Biochemist: The target is a DUF4358 domain-containing protein from Eubacteriales, or possibly one domain of it: MKKIMGFVAALALSAAIFSGCQSSKDITIDVNALADDLKNSIEFVDTLSESKDSAFFDIYEIDDTDIKVKKNYVGSATSEEITVIEAVDQDAAKRVNEAVELHLADYIDQFQDYAPEQVPKLQNPVFMQKGKYVILCVSDDNDTAKETIEKYTNSATTG

The starting binder is a nanobody, numbered sequentially along its chain: QVQLVESGGGSVQPGESLRLSCQASGRGFRYFTMAWYRQAPGKQRELVARITKRDRTIYGDSAWGRFTISRDNTRNTVYLQMTSLNVEDTAVYYCNGIIVNLENRLELDDYWGRGTQVTVSS

Computed backbone of the complex, before any changes:
């Protein structure tokens, strides 16, 4: 818990670019469309592939009853990933957000020994909660990630 | 490489208790999901109990209410406390661990111990 809180503070500072990330507004985001747009717009080092559900739930330890829709693309050999989740409600989104924070902390520790060059992008991801949605993008191109996500969150009334 | 070594098996009488231990060698124990499985002669291997890296537990039908799984990350050890043992609990008990494969994150690495015999007889 304390290690997670330290990482959360660092992640929160990085994510502060999206002031009001924990909005309570009723917004609608097309989870699959956003995930695919991120995958196509960012030039990832790795080829990202969709994870199997069993691996996703084992790794993130998210209660599947908290999730309405999810899309998870992961790099096989890097720490790169896209995770877009629609939780069933805002309380579920808070639990999902906490699980994703713990996941990032776990990977920072594991990659530090395995491939320390992957750690900086895990420490400075694009990560936010918007209403009942949780969005994570771990890449080398946070500008493109933020711009892409803004198409779905700032104009969420268009979706 | 991770090695899992079970201990604590043996012969007991019905109604008695037994505590199994599984010690992991290597790094990363705190990130494993650990489990106990068992296999009686002529039967399929079945889940007894599972504990995730965040201490969430799942019990198989045969263990519910009688067995407790726990872990100690400082000792790299997972335990199975078994109570109210009966003859049907006679089996080889296997330690299992799974962890994300950082060389291929689409896969999980899956490790098994050699097993420890538990025999319940009067």
């Amino acid at each position: 818990m304390k290690k997670i809180m330290g990482f959360v503070a660092a992640l929160a500072l990085s994510a502060a670019i999206f002031s009001g990330c924990q909005s309570s507004k009723d917004i609608t985001i097309d989870v699959n469309a956003l995930a695919d747009d991120l995958k196509n717009s960012i030039e990832f080092v790795d080829t990202l592939s969709e994870s199997k559900d069993s691996a996703f739930f084992d790794i993130y330890e998210i209660d599947d009853t908290d999730i309405k829709v999810k899309k998870n693309y992961v790099g096989s050999a890097t720490s790169e990933e896209i995770t877009v989740i629609e939780a069933v409600d805002q309380d579920a989104a808070k639990r999902v957000n906490e699980a994703v924070e713990l996941h990032l902390a776990d990977y920072i520790d594991q990659f530090q020994d395995y491939a320390p060059e992957q750690v900086p992008k895990l420490q400075n991801p694009v990560f936010m909660q918007k209403g009942k949605y949780v969005i994570l993008c771990v890449s080398d191109d946070n500008d493109t990630a933020k711009e892409t996500i803004e198409k779905y969150t700032n104009s969420a009334t268009t979706g | 490489q991770v090695q899992l070594v079970e201990s604590g098996g043996g012969s007991v009488q019905p109604g008695e208790s037994l505590r199994l231990s599984c010690q992991a060698s290597g790094r990363g124990f705190r990130y494993f999901t650990m489990a106990w499985y068992r296999q009686a002669p002529g039967k399929q291997r079945e889940l007894v109990a599972r504990i995730t890296k965040r201490d969430r537990t799942i019990y198989g039908d045969s263990a519910w209410g009688r067995f407790t799984i726990s872990r100690d990350n400082t000792r790299n050890t997972v335990y199975l406390q078994m109570t109210s043992l009966n003859v049907e609990d006679t089996a080889v008990y296997y330690c299992n661990g799974i962890i994300v494969n950082l060389e291929n994150r689409l896969e999980l690495d899956d490790y098994w111990g050699r097993g420890t015999q538990v025999t319940v007889s009067s």

How does it sit?

Structural biologist: Its CDR1 and CDR2 face acidic target helices. Binder Arg27 and Arg30 pair with target Asp113 and Asp109, while binder Lys53 and Arg54 pair with target Glu61 and Asp106. In CDR3, Leu102 rests against the target's Phe111 and Tyr114, and Arg105 reaches the target stretch from Val74 to Glu81. These structures, and every effect we discuss, come from computed predictions rather than measurements.

Biochemist: Is binding better or worse with Leu106Glu and Glu107Asp together in CDR3?

Structural biologist: Better, the prediction says, so this becomes the incumbent, our best design so far. Binder residue 106 trades packing against target Ser49 and Val74 for a backbone hydrogen bond with target Lys52. Binder Asp107 forms a salt bridge with that lysine, where the glutamate had no stable partner. Elsewhere, binder Thr33 and Ile98 engage target Asp58. Anchoring the loop at Lys52 plausibly helps, though neither substitution can be credited alone.

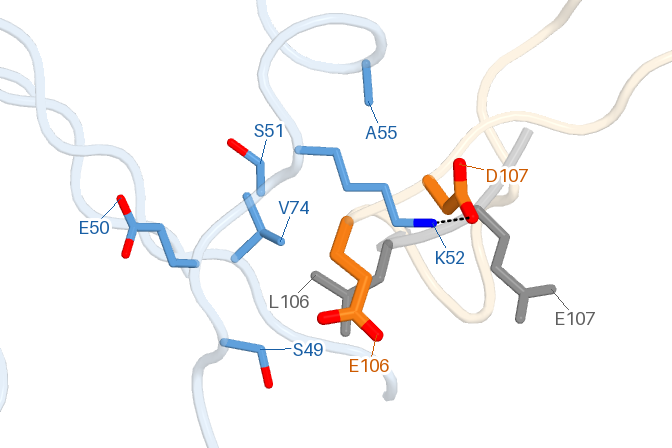
Leu106Glu and Glu107Asp near target Ser49, Lys52 and Val74, with old side chains gray, new ones orange and target residues blue. Each close-up shows one of several predicted models, with close polar atoms joined by dashes; a bond that most other predictions lack is treated as absent in the text.

Biochemist: Could Asp55Gly in CDR2, with Val100Pro in CDR3, strengthen binding?

Structural biologist: No, they are predicted to reduce it, and the incumbent stays. Binder position 55 has no lasting contact either way, and proline touches target Ile59 and Tyr107 just as valine does. However, binder Arg27 loses target Asp113, and binder Arg105 loses its hydrogen bond to target Gly75. Glycine loosens a backbone and proline restricts it, so either might disturb loop shape.

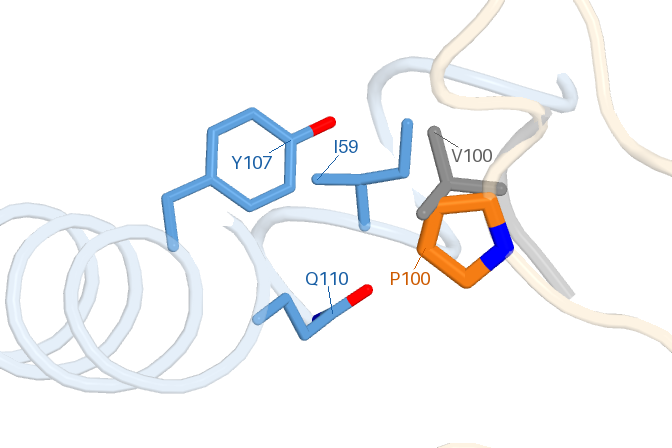
Val100Pro beside target Ile59, Tyr107 and Gln110.

Biochemist: What is your verdict on Asp110Glu in CDR3?

Structural biologist: Favourable; predicted binding goes up, and the substitution is kept. Neither acid holds a contact with the target, so the effect is presumably indirect. Binder Val100 shifts from target Tyr107 toward Ala55 and Asp58, and binder Leu102 picks up Tyr107. The loop may settle more comfortably, even though binder Arg27 lets go of target Asp113.

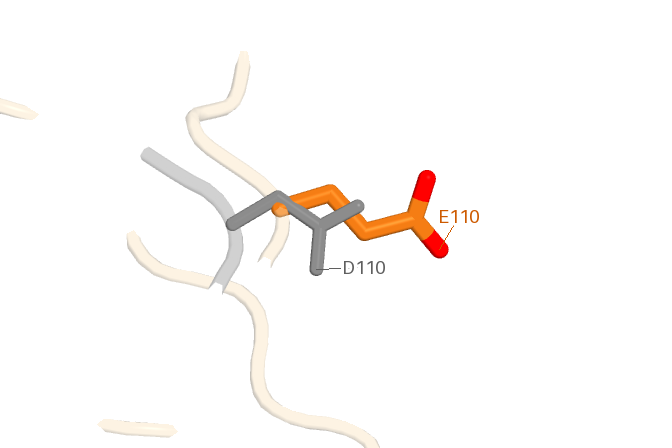
Asp110Glu, with no target residue near enough to be drawn.

Biochemist: With Tyr31Trp in CDR1 and Lys53Arg in CDR2, would the complex be more or less stable?

Structural biologist: More stable, as modelled, and both go forward. The tyrosine hydrogen-bonds to target Asp109 and touches Gln110, whereas tryptophan spreads its larger ring across Asp106, Asp109 and Gln110. Binder Arg53 retains the lysine's backbone hydrogen bonds and its salt bridge to target Glu61, adding salt bridges to Asp58 and Asp106. Arginine's broad charged tip suits clustered acids, but this step cannot divide the gain between the substitutions.

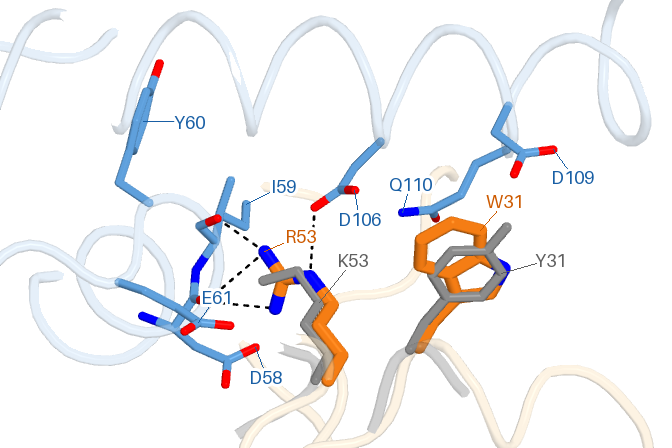
Tyr31Trp and Lys53Arg among target Asp58, Glu61, Asp106, Asp109 and Gln110.

Biochemist: Does Arg30Ala in CDR1 make a stronger binder than the incumbent, or a weaker one?

Structural biologist: A much weaker one, by prediction, so it is dropped. The arginine forms a salt bridge with target Asp109, and alanine reaches nothing. It removes both charge and length, so this comparison cannot tell us which matters.

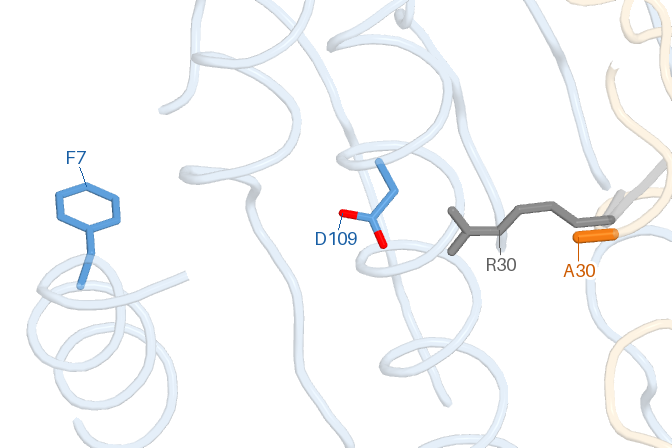
Arg30Ala with target Phe7 and Asp109.

Biochemist: Imagine the incumbent with only Glu106Asp in CDR3. How would its affinity compare?

Structural biologist: The expected affinity is roughly unchanged, and the glutamate stays. Both binder residues make the backbone hydrogen bond with target Lys52, and aspartate adds a hydrogen bond to Ser49 without evident benefit. A contact through the backbone would explain why either acid serves.

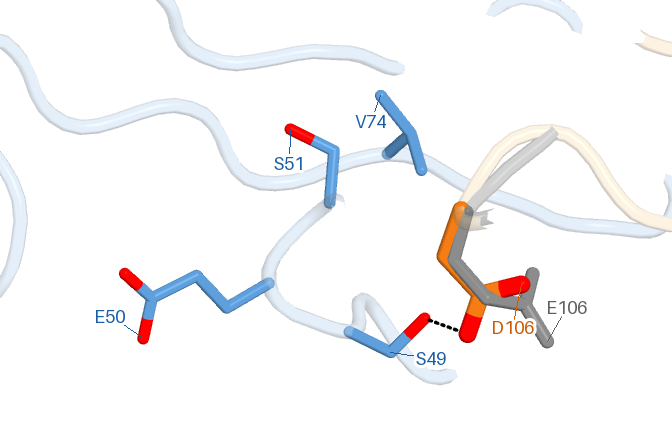
Glu106Asp near target Ser49, Glu50, Ser51 and Val74.

Biochemist: Is binding worse or better with Trp31Val in CDR1?

Structural biologist: Far worse in the prediction, and the tryptophan remains. The variant cannot be placed reliably on the target, so its contacts are unknown. A small branched side chain probably cannot replace the ring lying over target Asp106, Asp109 and Gln110.

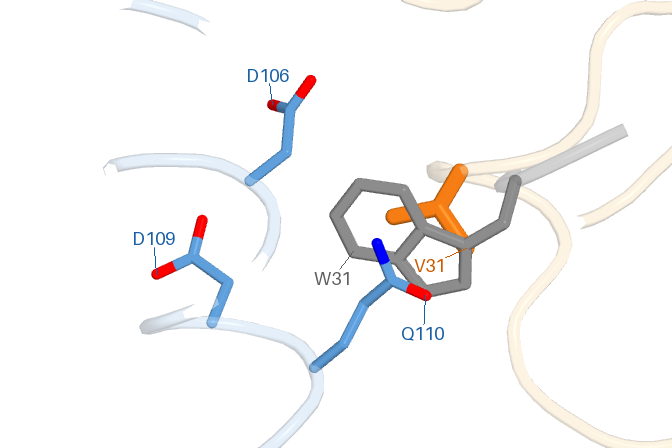
Trp31Val with target Asp106, Asp109 and Gln110.

Biochemist: Could Arg54Trp in CDR2, plus Asp107Leu in CDR3, boost binding?

Structural biologist: No, predicted binding falls sharply, so neither is kept. In the incumbent, binder Arg54 pairs with target Asp106, hydrogen-bonds to the Tyr60 backbone and lies against Glu61 and the target's Leu102. Binder Asp107 pairs with target Lys52. Uncharged replacements cannot make those salt bridges, but with no trustworthy arrangement for this variant, that explanation is tentative.

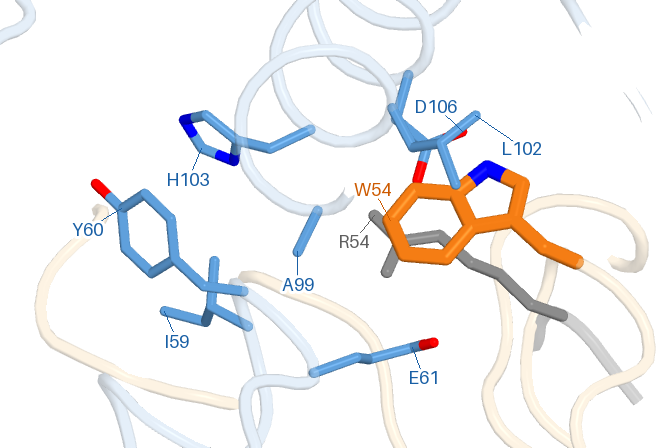
Arg54Trp near target Tyr60, Glu61, Leu102 and Asp106.

Biochemist: How would you judge Arg105Phe in CDR3?

Structural biologist: Very unfavourable; computed binding drops steeply, and the arginine stays. Besides packing, it hydrogen-bonds to the backbone of target Gly75, Thr78 and Glu80, and forms a salt bridge with Glu81. Phenylalanine touches target Gly75, Ala77, Thr78 and Phe111 but makes none of those polar bonds. This loop apparently wants a charged hydrogen-bond donor more than a nonpolar filler.

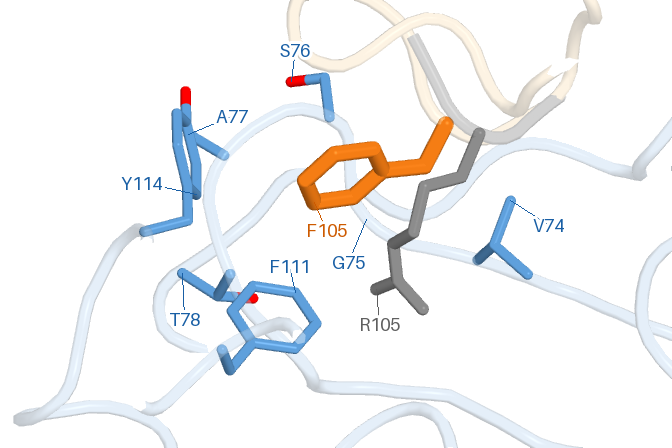
Arg105Phe beside target Gly75, Ala77, Thr78 and Phe111.

Biochemist: If Ile98Tyr and Arg105Met went into CDR3, what would happen to the stability of the complex?

Structural biologist: It is predicted to fall, so the incumbent stands. Tyrosine leans on target Asp58 as isoleucine does. Methionine preserves packing against target Val74, Gly75 and Tyr107, but loses the arginine's hydrogen bonds and salt bridge. That fits the phenylalanine result. The milder decline might reflect methionine's flexibility, although the tyrosine confounds the comparison.

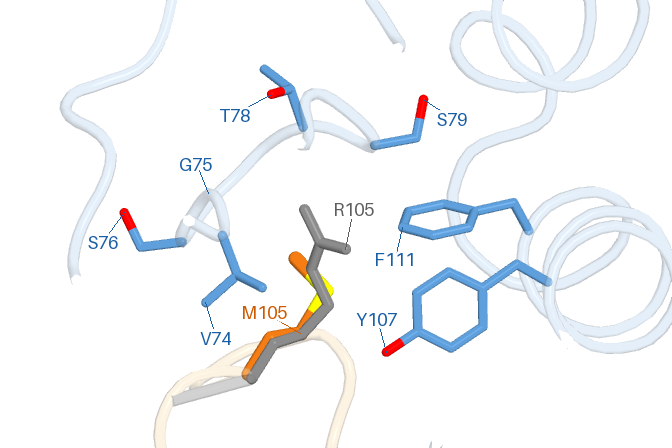
Arg105Met among target Val74, Gly75, Ser76, Tyr107 and Phe111.

Biochemist: Stronger or weaker with Arg54Phe in CDR2 and Ile98Arg in CDR3?

Structural biologist: Much weaker, according to the model, and both are discarded. Phenylalanine still lies against the target's Glu61 and Leu102, but its contact with Asp106 is mere packing, and the hydrogen bond to Tyr60 disappears. Binder Arg98 gains a salt bridge to target Asp58, while binder Thr33 loses its hydrogen bond there. Losing Arg54's polar bonds is a plausible cause, though Arg98 may contribute.

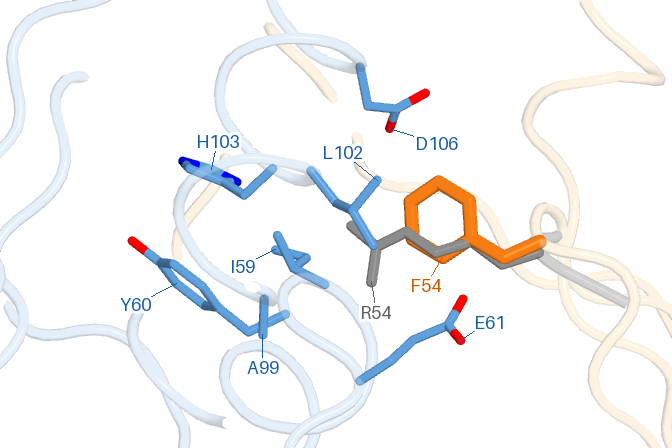
Arg54Phe near target Tyr60, Glu61, Leu102 and Asp106.

Biochemist: Suppose the only differences are Arg54Leu in CDR2 and Leu102Phe in CDR3. How does affinity compare?

Structural biologist: Predicted affinity is far lower, so the incumbent remains. No dependable binding geometry emerges. Leucine cannot reproduce Arg54's polar bonds, and phenylalanine might crowd the site that binder Leu102 occupies among target Tyr107, Gln110, Phe111 and Tyr114. Either could be responsible.

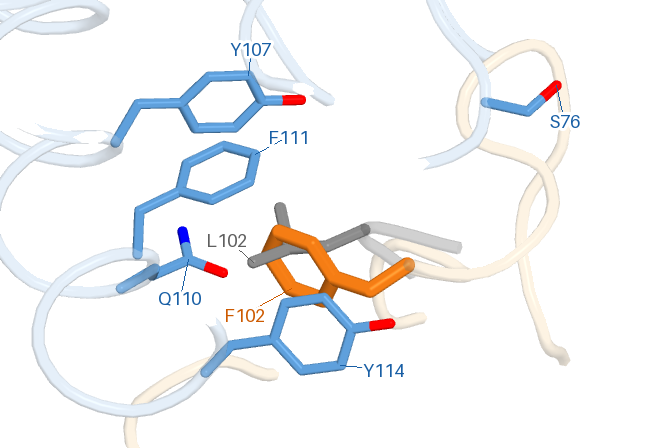
Leu102Phe with target Tyr107, Gln110, Phe111 and Tyr114.

Biochemist: Is binding better or worse with Thr33Tyr in CDR1 and Arg53Tyr in CDR2?

Structural biologist: The prediction is far worse, and neither goes forward. In the incumbent, binder Thr33 hydrogen-bonds to target Asp58, and binder Arg53 links Asp58, Glu61 and Asp106. Bulky neutral rings may fit poorly and leave those acids without a countercharge, but the variant's placement is too uncertain to tell.

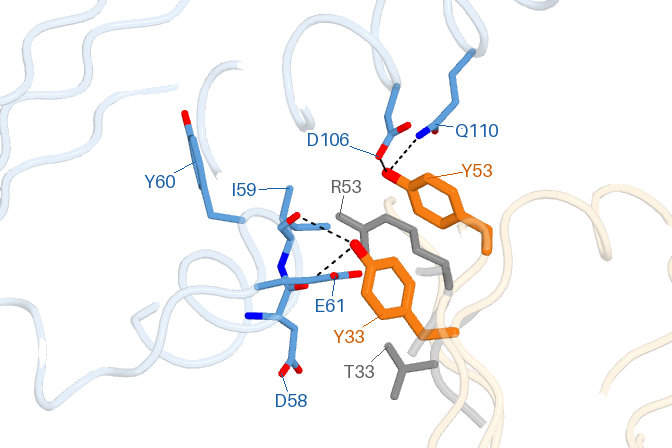
Thr33Tyr and Arg53Tyr around target Asp58, Ile59, Glu61 and Asp106.

Biochemist: Could Arg30His in CDR1 improve binding?

Structural biologist: No, it is expected to reduce binding greatly, and it is set aside. Histidine replaces the salt bridge to target Asp109 with a hydrogen bond, while binder Trp31 shifts from target Asp106 toward Asp113. Touching Asp109 is apparently insufficient, and the shorter, stiffer side chain may unsettle the loop.

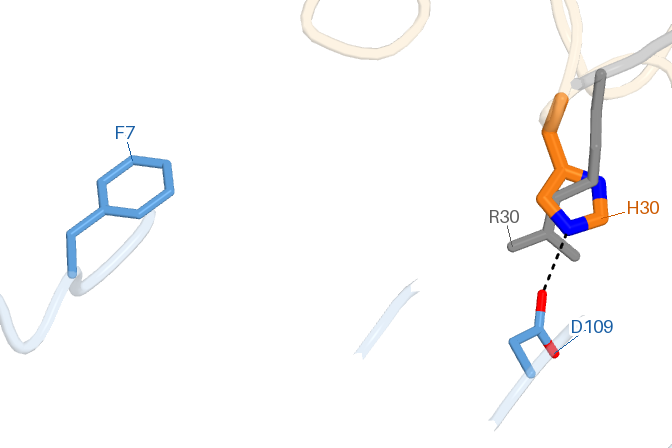
Arg30His with target Phe7 and Asp109.

Biochemist: What verdict would you give Leu108Gly in CDR3?

Structural biologist: Strongly unfavourable; modelled binding goes down, and the leucine stays. Its contact with target Ser54 vanishes, binder Val100 leaves target Ala55 and Asp58, and binder Thr33 loses Asp58 too. I infer that leucine braces this region, whereas glycine leaves a gap and a looser backbone.

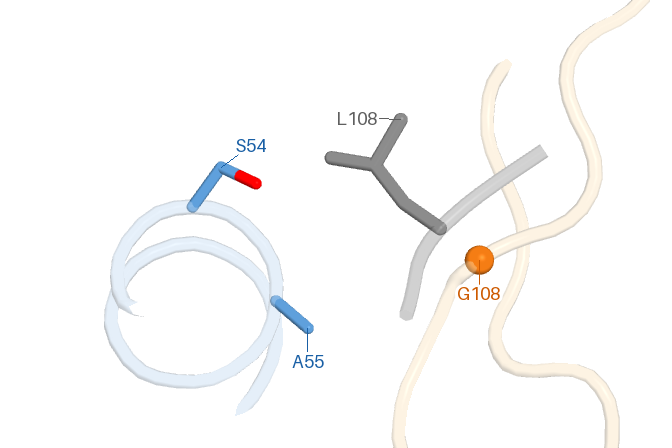
Leu108Gly beside target Ser54 and Ala55.

Biochemist: With Arg30Met in CDR1, would the complex be more or less stable?

Structural biologist: About equally stable, by prediction, so the arginine is retained. Methionine loses the salt bridge to target Asp109 and finds no lasting replacement, so that bridge appears dispensable. Methionine shares with arginine a long, flexible chain that alanine and histidine lack. That may be what matters, though the contacts do not show why.

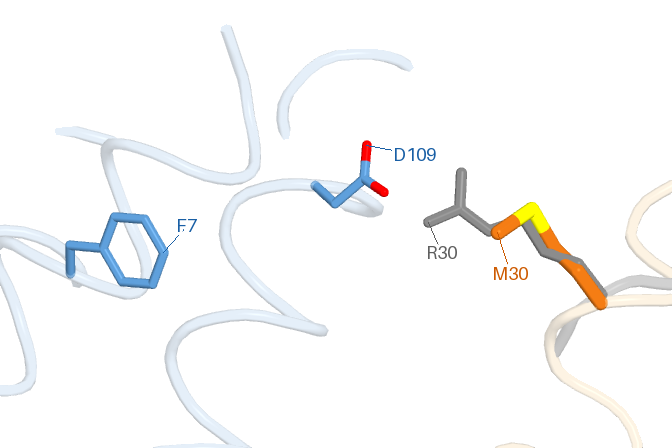
Arg30Met with target Phe7 and Asp109.

Biochemist: Which design comes out best overall?

Structural biologist: The incumbent, carrying Tyr31Trp, Lys53Arg, Leu106Glu, Glu107Asp and Asp110Glu. It is predicted to bind far better than the starting design, with a confidently modelled interface.

Its sequence is: QVQLVESGGGSVQPGESLRLSCQASGRGFRWFTMAWYRQAPGKQRELVARITRRDRTIYGDSAWGRFTISRDNTRNTVYLQMTSLNVEDTAVYYCNGIIVNLENREDLDEYWGRGTQVTVSS

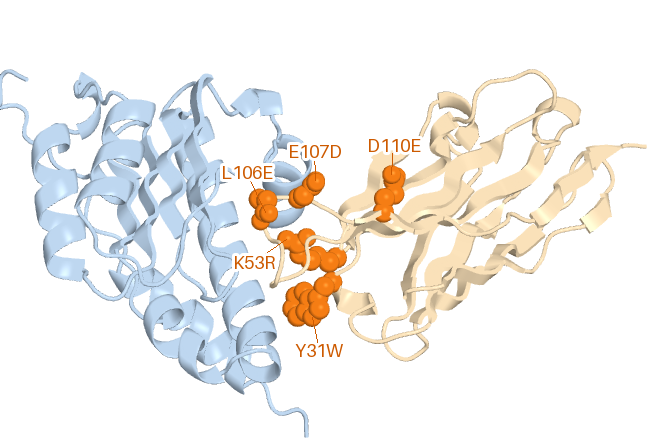
The whole final complex, with the target pale blue, the binder pale orange and side chains that differ from the start as orange spheres.

Biochemist: So what does this target want from a binder?

Structural biologist: The predictions favour arginine at binder positions 53 and 54, facing the acidic patch of target Asp58, Glu61 and Asp106, although both were only tested in paired substitutions. They favour arginine at 105 for the target's loop backbone and Glu81, and a broad aromatic ring at 31. Binder position 30 seems to need a long, flexible side chain, charged or not.

The best design also has binder Asp107 paired with target Lys52, glutamate at 110, and an acid at 106, where either length serves. Leucine at 108 appears to support the interface, and leucine at 102 sits among the target's aromatic residues. The predictions argue against shrinking binder positions 30, 31 or 108, and against exchanging the arginines at 53, 54 or 105 for neutral hydrophobic or aromatic residues, even ones that still touch the target.